Antibody Fv design against a clostridial pyruvate kinase

This site on pyruvate kinase from Clostridia posed a mixed chemical problem. Its strands and loops placed isoleucine and methionine beside charged and polar side chains, so a binder had to cover greasy surface without leaving buried polar groups unpaired. All structures and outcomes here were computed, and each verdict reflects a predicted interface, not a measured affinity.

The target sequence, possibly one domain of the enzyme: MKYTIDRISEIIVICEDENGDMVKVQASALPEGVREGDILTEADGTWTLELEETERRRQRIREKLRGLTE

The starting Fv: VH: QVQLVQSGAEVKETGESLNISCKVSGNSSTDNEISWVRQMPGNGLEWMGRILINDSVTNYRPSFQGHVTISADKSTSTAYLQWRSLKASDTAMYYCAREPFDFRTKIFSLDGFDIWGQGTMVTVSS VL: EIVMTQSPLTLPVTPGAPASISCRSSQSLLLKERYNFLDWYLQKPGQSPQLLIYLASNRASGVPDRFSGSGSGTDFTLKISRVEAEDVGVYYCMQSLGAYDFGQGTRLEIK

The predicted pose of the binder on its target:
């Protein structure tokens, strides 16, 4: 099932599922380096980062940051 | 039905060690998030830290880091709060509380701390 | 750390009268314009705390419907429509966005 990260803390990560409902996830269960807005897939307790969509989103964010720092 | 059963009241002296326990009973197949909450005499509730018993993952409020140790024994479904050297300021009621957790998916329910232990009174005399 | 501030700290109420307890947070507890990560607990005299309300407005199992929670963002309210003698105790709000922070408590008393 797919999830989008809404908020990250040291102990929990709050995500939105495909139905728009929120869940709290154990932070240590997630891949290292996750960020707000990343898309995750959960299967049998394994949480993986959706690489293609996440990388496109990260690239858009990097573009915005470069524009701010000139 | 899940219950949290804490160890009995303790009367100790400054400098002594102490280990108090919180046993999860009535549910042997589900991992639990167990938090420890302190209530000093005449004061409110204060979250100290938590442990995921099945994973042995611990987290502390920064003010408690290094002052107490939170641990667990997965085989007995028991969480522990331990002091190496008690201070008079450690005199308080200590509660354990659980947040529902599905160890298979690593997802917490949003229902808050739905079950609390009965409390362990710790009295430290100087 | 999110500072949680309750008012009043002591609330004397006549039996059968309504009661209202305020809780304010130092930062917004609202996510996605939908969910407020705030819980309410009651500690009756000599007892452990018990959950009353989660996510600002949802009553926990077994909690009478005279208890209701409302508010959003940084301002939250717990209401008791008709106070009963068994409602005496200390009420705490708590943020649940991350690590947990409790308010200082509101002691409800029968006068």
């Amino acid at each position: 099932m797919k999830y989008t990260i809404d908020r990250i803390s040291e102990i929990i990560v709050i995500c939105e599922d495909e139905n728009g409902d929120m869940v709290k996830v154990q932070a240590s269960a997630l891949p290292e380096g996750v960020r707000e807005g990343d898309i995750l897939t959960e299967a049998d307790g394994t949480w993986t980062l959706e690489l293609e969509e996440t990388e496109r989103r990260r690239q858009r964010i990097r573009e915005k940051l470069r524009g701010l720092t000139e | 039905q899940v219950q949290l059963v804490q160890s009995g009241a303790e009367v100790k002296e400054t400098g002594e060690s102490l280990n108090i326990s919180c046993k999860v009973s009535g549910n042997s197949s589900t991992d639990n998030e167990i938090s420890w909450v302190r209530q000093m005499p005449g004061n409110g509730l204060e979250w100290m830290g938590r442990i995921l018993i099945n994973d042995s993952v611990t987290n502390y409020r920064p003010s408690f880091q290094g002052h107490v140790t939170i641990s667990a024994d997965k085989s007995t479904s028991t969480a522990y709060l331990q002091w190496r050297s008690l201070k008079a300021s450690d005199t308080a009621m200590y509660y354990c509380a659980r947040e529902p957790f599905d160890f298979r998916t690593k997802i917490f329910s949003l229902d808050g701390f739905d079950i609390w232990g009965q409390g362990t009174m710790v009295t430290v005399s100087s | 750390e999110i500072v949680m501030t309750q008012s009043p700290l002591t609330l004397p109420v006549t039996p059968g009268a309504p009661a209202s307890i305020s809780c304010r947070s130092s930062q917004s507890l609202l996510l996605k314009e939908r969910y407020n990560f705030l819980d309410w607990y009651l500690q009756k005299p000599g007892q452990s705390p018990q959950l009353l309300i989660y996510l600002a407005s949802n009553r926990a199992s077994g909690v009478p419907d005279r208890f209701s929670g409302s508010g959003s963002g940084t301002d939250f309210t717990l209401k008791i429509s008709r106070v009963e003698a068994e409602d005496v105790g200390v009420y705490y709000c708590m943020q649940s966005l991350g690590a947990y922070d409790f308010g200082q408590g509101t002691r409800l008393e029968i006068k």

H: and L: mark the antibody's heavy and light chains, numbered sequentially rather than by an antibody scheme. Unprefixed residues belong to the target.

In the starting model, CDR-H3 paired its backbone with the target strand at Lys24 and Gln26 and reached Trp47. CDR-H2 met Ile11, while CDR-L1 covered Ile14 and Met22. Each candidate was compared with the parent sequence, meaning the best design up to that point.

The first candidate changed L:arginine 34 to lysine and L:serine 96 to glycine. The arginine had hydrogen-bonded to the Gly20 backbone, and the serine had grazed Ile12 and Lys24. Predicted affinity was lower. Both replacements kept those contacts, but neighbours rearranged: H:Asp111 gained a salt bridge to Lys24, while L:Lys32 lost its bridge to Glu16 and L:Gln27 its bond to Arg7. The losses may have outweighed the gains.

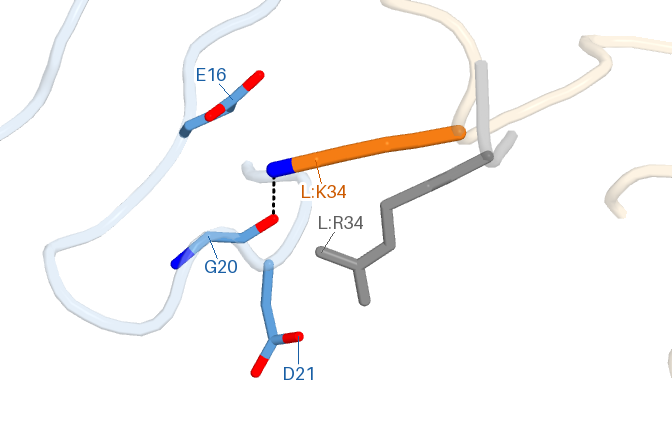
L:arginine 34 to lysine, with the old side chain gray, the new one orange, and target Glu16, Gly20 and Asp21 blue. Throughout, dashed lines are the polar contacts of just the one model drawn; the discussion ignores those that don't recur across predictions.

The second changed H:aspartate 55 to serine, at the fringe of Gln26, and H:leucine 110 to phenylalanine, where leucine had rested on Met22 and Lys24. It came out behind in the prediction. No reliable bound structure emerged, so crowding by the ring was only a possibility.

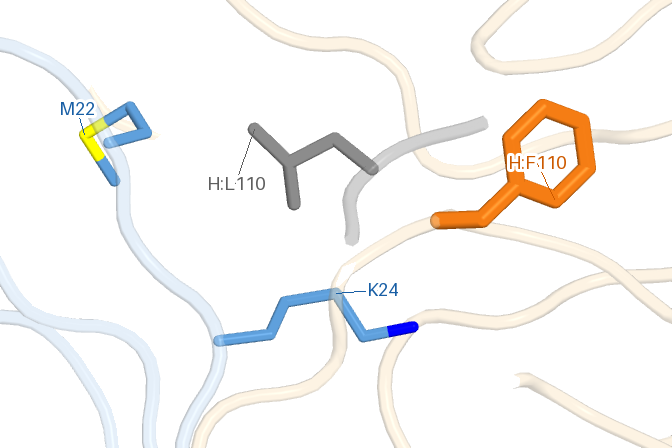
H:leucine 110 to phenylalanine, beside target Met22 and Lys24.

Next came H:isoleucine 107 to proline and H:phenylalanine 108 to tyrosine. The isoleucine had lain against Trp47, while the phenylalanine had covered Ile12, Lys24, Val25 and Gln26 and paired backbones with Lys24. The mutations were predicted to weaken binding greatly. The complex could not be modelled with confidence. Proline may have distorted the loop, or the added hydroxyl may have been buried without a partner.

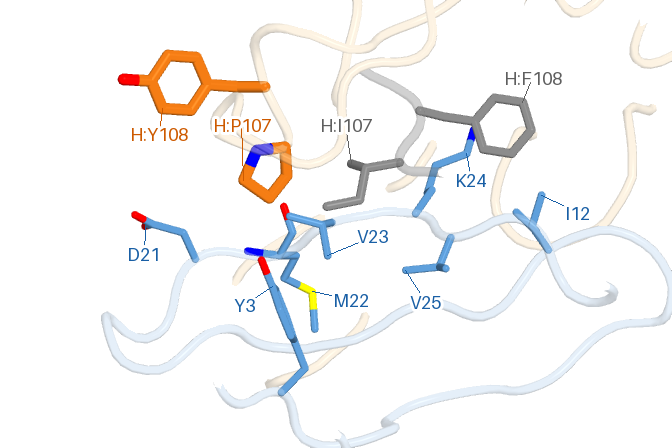
H:isoleucine 107 to proline and H:phenylalanine 108 to tyrosine, laid onto the parent's pose near target Tyr3, Ile12 and Asp21 through Val25.

The fourth candidate combined H:arginine 50 to leucine with L:tyrosine 100 to glutamate. The arginine had touched Ile11 and hydrogen-bonded to its backbone, and the tyrosine had brushed Ile11 and Lys24. Predicted affinity was far lower, and the binding geometry was uncertain. Removing a hydrogen bond while placing a charge near nonpolar Ile11 was a plausible cause.

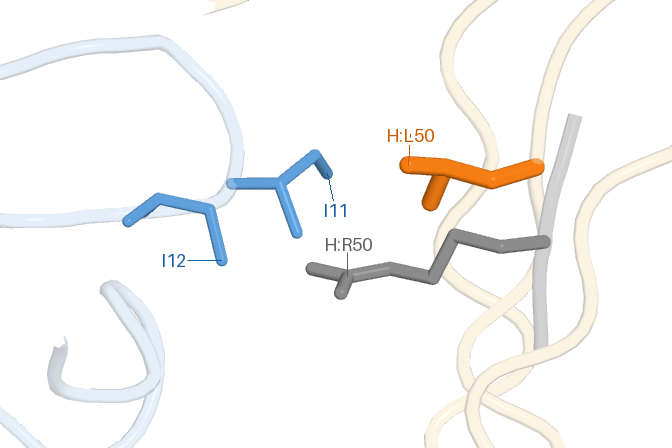
H:arginine 50 to leucine, near target Ile11 and Ile12.

The fifth changed H:threonine 105 to serine, where the backbone had bonded to Trp47, and again changed the lightly engaged L:serine 96 to glycine. It was expected to be a weaker binder. The Trp47 bond survived and the glycine backbone bonded to Lys24, although L:Gln27 released Arg7. These contacts did not clearly explain the decline.

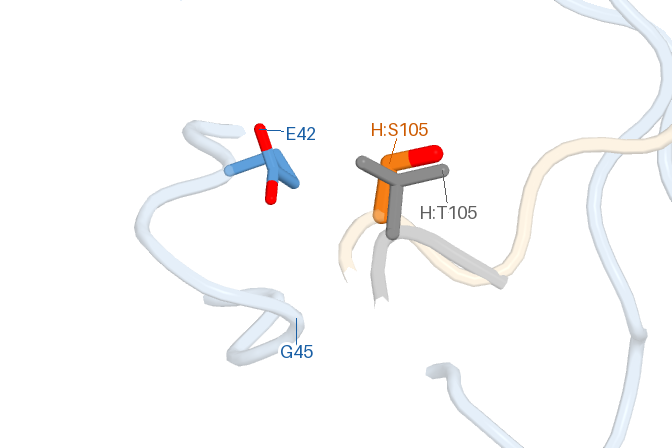
H:threonine 105 to serine, with target Glu42 and Gly45.

The sixth paired H:arginine 50 to leucine with H:leucine 110 to isoleucine, altering the residue bonded to Ile11 and the one resting on Met22 and Lys24. Predicted affinity was lower. H:Leu50 scarcely reached Ile11, and H:Ile110 shifted to Val23 and Lys24. A leucine side chain cannot donate a hydrogen bond, which may have hurt both candidates carrying H:Leu50.

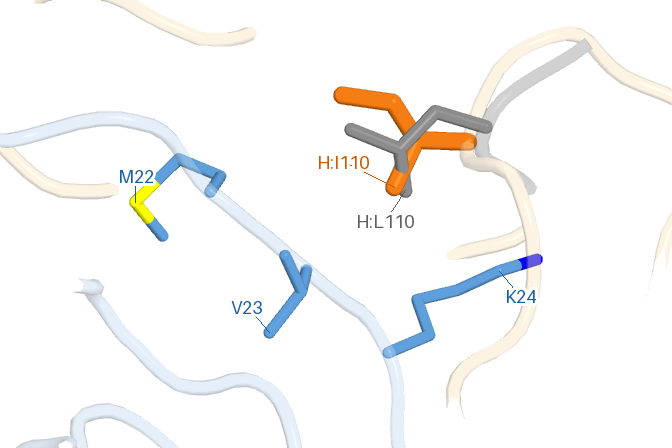
H:leucine 110 to isoleucine, alongside target Met22, Val23 and Lys24.

In the seventh, H:aspartate 55 to threonine accompanied L:serine 96 to tyrosine. The aspartate had only skimmed Gln26, and the serine Ile12 and Lys24. This candidate came out far behind in the prediction. It had no dependable placement on the target, possibly because tyrosine needed more room than the space beside Lys24 allowed.

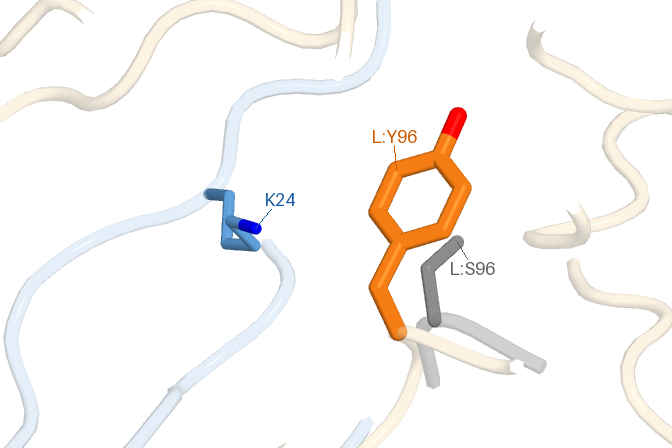
L:serine 96 to tyrosine, beside target Lys24.

The eighth changed H:phenylalanine 108 to aspartate and L:leucine 97 to isoleucine. The ring had spanned Ile12 and Lys24 through Gln26, and the leucine had touched Arg7 and Ile14. The pair was predicted to weaken binding. H:Asp108 kept the backbone pairing and hydrogen-bonded to Gln26 but left Ile12 and Val25, while L:Ile97 lost Ile14. New polar bonds apparently did not repay the lost hydrophobic cover.

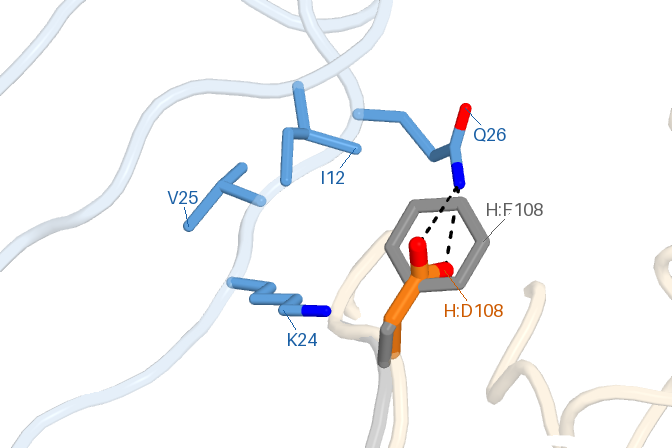
H:phenylalanine 108 to aspartate, among target Ile12, Lys24, Val25 and Gln26.

H:aspartate 55 to glycine was then tried with H:arginine 104 to leucine. The aspartate had made marginal contact with Gln26, and the arginine had shared a backbone hydrogen bond with Gly45. Predicted affinity was much lower, with no trustworthy pose to explain why. Every candidate replacing H:Asp55 had lost its pose, suggesting a structural role, though each carried another mutation.

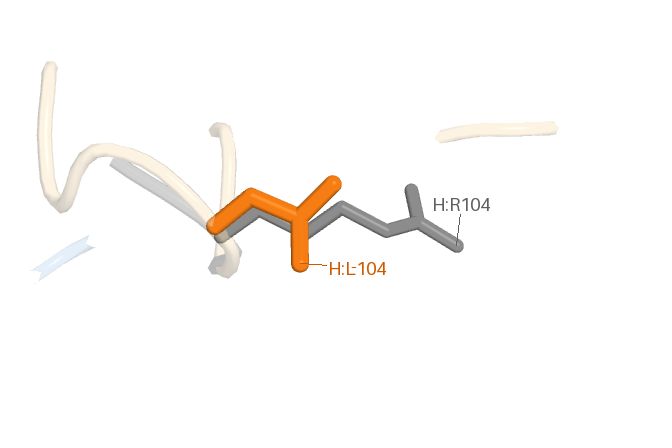
H:arginine 104 to leucine, with no target residue close enough to draw.

The tenth candidate changed H:lysine 106 to arginine and L:glycine 98 to alanine. The lysine had paired backbones with Gln26 and touched Ala29, while the glycine had lain just within reach of Ser9, Ile11 and Ile12. It was expected to bind more weakly. Arginine kept the old contacts and added more with Gln26, whereas alanine grazed only Ser9. The contacts left the result unexplained.

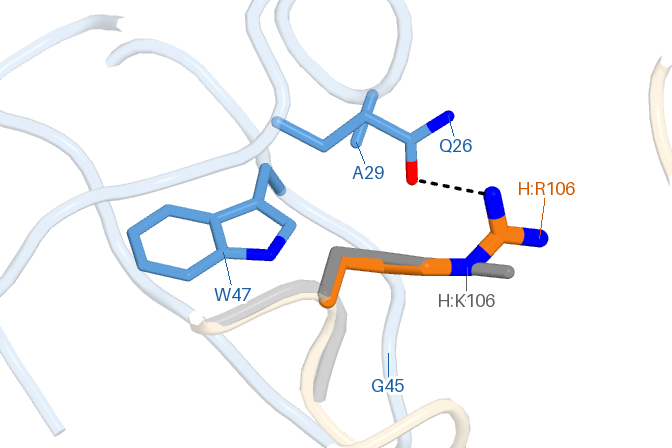
H:lysine 106 to arginine, with target Gln26, Ala29, Gly45 and Trp47.

The eleventh changed L:leucine 31 to valine and L:phenylalanine 37 to tyrosine. Both old residues had covered Ile14 and Met22, with the leucine also meeting Arg7 and the ring Lys24. Predicted affinity was higher, and this became the parent sequence. Both replacements left Met22 but kept their other partners. Lys24 lost contact with H:Leu110 and gained a salt bridge with H:Asp111. A better fit around Lys24 may have helped, although that bridge had not sufficed in the first candidate.

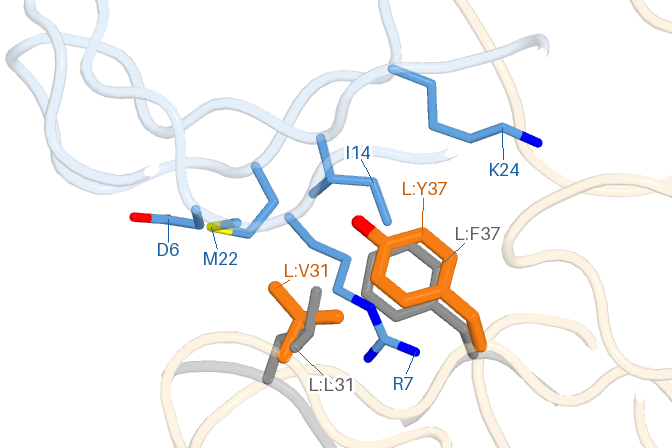
L:leucine 31 to valine and L:phenylalanine 37 to tyrosine, with target Asp6, Arg7, Ile14, Met22 and Lys24.

The twelfth changed L:tyrosine 35 to threonine and L:leucine 97 to methionine. In the parent sequence, the tyrosine had rested on Met22 and the leucine backbone had bonded to Ser9. The candidate came out ahead in the prediction, and both mutations were carried forward. Threonine still touched Met22, methionine lay against Arg7, and the L:Ser96 backbone bonded to Lys24. A smaller residue and a more flexible one perhaps let the light-chain loops settle better.

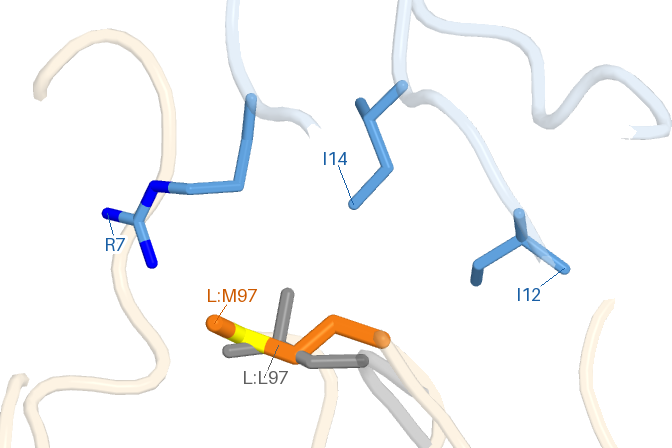
L:leucine 97 to methionine, near target Arg7, Ile12 and Ile14.

The thirteenth changed H:phenylalanine 108 to leucine and H:leucine 110 to aspartate. The ring had still covered Ile12 and Lys24 through Gln26, whereas H:Leu110 no longer had a consistent partner. The pair was predicted to strengthen binding and joined the parent sequence. H:Leu108 preserved the ring's contacts and backbone pairing, so aromaticity appeared unnecessary. H:Asp110 made no lasting contact, H:Lys106 settled against Gln26, and H:Glu99 lost its bridge to Lys24. Leucine may have fitted the strand better, but the mutations were not tested apart.

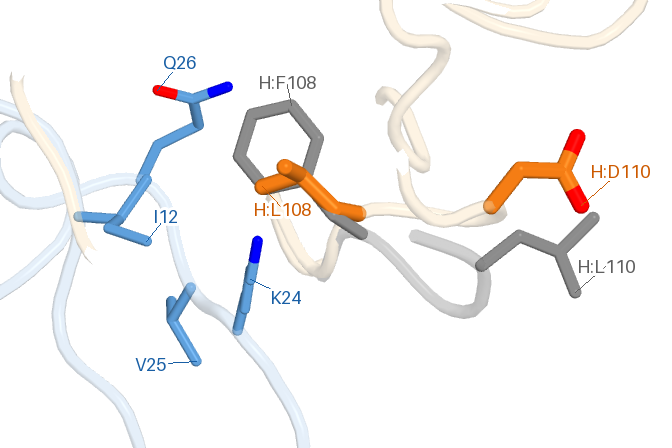
H:phenylalanine 108 to leucine and H:leucine 110 to aspartate, with target Ile12, Lys24, Val25 and Gln26.

The fourteenth combined H:glutamate 33 to leucine with H:isoleucine 107 to methionine. The glutamate had hydrogen-bonded to Gln26, and the isoleucine had leaned on Trp47. Predicted affinity was lower. Methionine reached Tyr3 and Val23 as well, but H:Leu33 had no stable partner, H:Arg50 and H:Leu52 lost Gln26, and H:Val57 left Ser28. Disrupting the network around Gln26 probably cost more than the added packing returned.

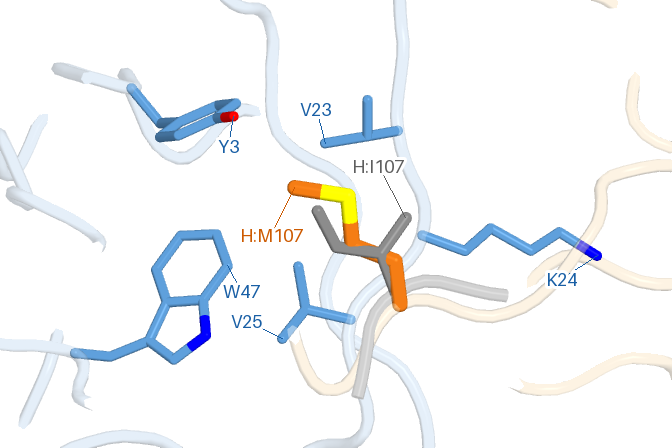
H:isoleucine 107 to methionine, with target Tyr3, Val23, Lys24, Val25 and Trp47.

The fifteenth changed H:arginine 104 to glycine and L:valine 31 to threonine. The arginine had rested against Asp44, and the valine against Asp6 and Ile14. It came out behind in the prediction. Glycine merely brushed Gly45, and threonine retained only Ile14. A looser loop or a hydroxyl beside nonpolar surface could have been responsible.

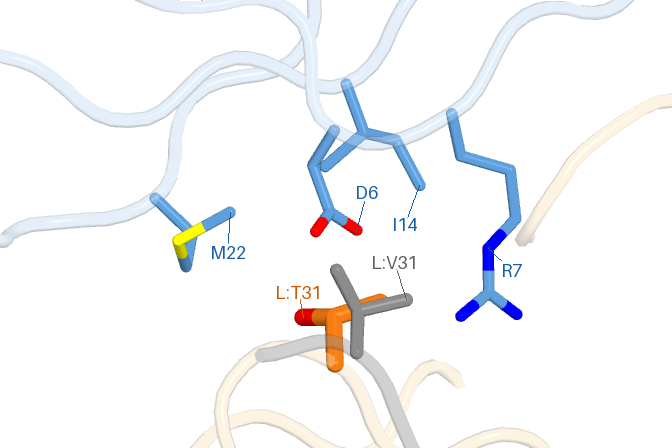
L:valine 31 to threonine, near target Asp6, Arg7, Ile14 and Met22.

The thirteenth candidate was the best overall, with a confidently modelled interface and far higher predicted affinity than the start. It carried L:Val31, L:Thr35, L:Tyr37, L:Met97, H:Leu108 and H:Asp110.

Its sequence: VH: QVQLVQSGAEVKETGESLNISCKVSGNSSTDNEISWVRQMPGNGLEWMGRILINDSVTNYRPSFQGHVTISADKSTSTAYLQWRSLKASDTAMYYCAREPFDFRTKILSDDGFDIWGQGTMVTVSS VL: EIVMTQSPLTLPVTPGAPASISCRSSQSLLVKERTNYLDWYLQKPGQSPQLLIYLASNRASGVPDRFSGSGSGTDFTLKISRVEAEDVGVYYCMQSMGAYDFGQGTRLEIK

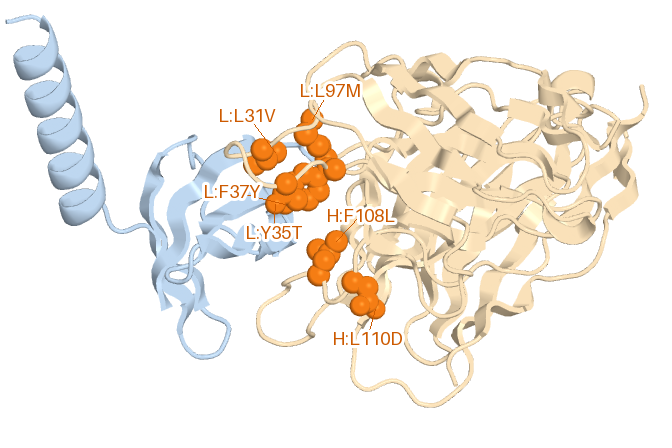
The whole final complex, with the target pale blue, the binder pale orange and the side chains that differ from the start as orange spheres.

Because mutations came in pairs, preferences at single positions remained inferences. The predictions favored a CDR-H3 that paired with the target strand through H:Lys106 and H:Leu108, with a hydrophobic side chain at the latter covering Ile12 and Val25, and H:Ile107 against Trp47. They favored polar partners around that core: H:Arg50 for the Ile11 backbone and, with H:Glu33, for Gln26, and H:Asp111 and a small L:Ser96 for Lys24. In the light chain they preferred compact L:Val31 and aromatic L:Tyr37 over Ile14, small L:Thr35 on Met22, and flexible L:Met97.

The predictions disfavored candidates with proline at H:107, tyrosine or aspartate at H:108, or glycine or tyrosine at L:96, and those giving up H:Glu33, H:Arg50, H:Asp55 or H:Arg104. Overall, they favored moderately sized side chains over the hydrophobic patches, with Lys24 and Gln26 still supplied with polar partners.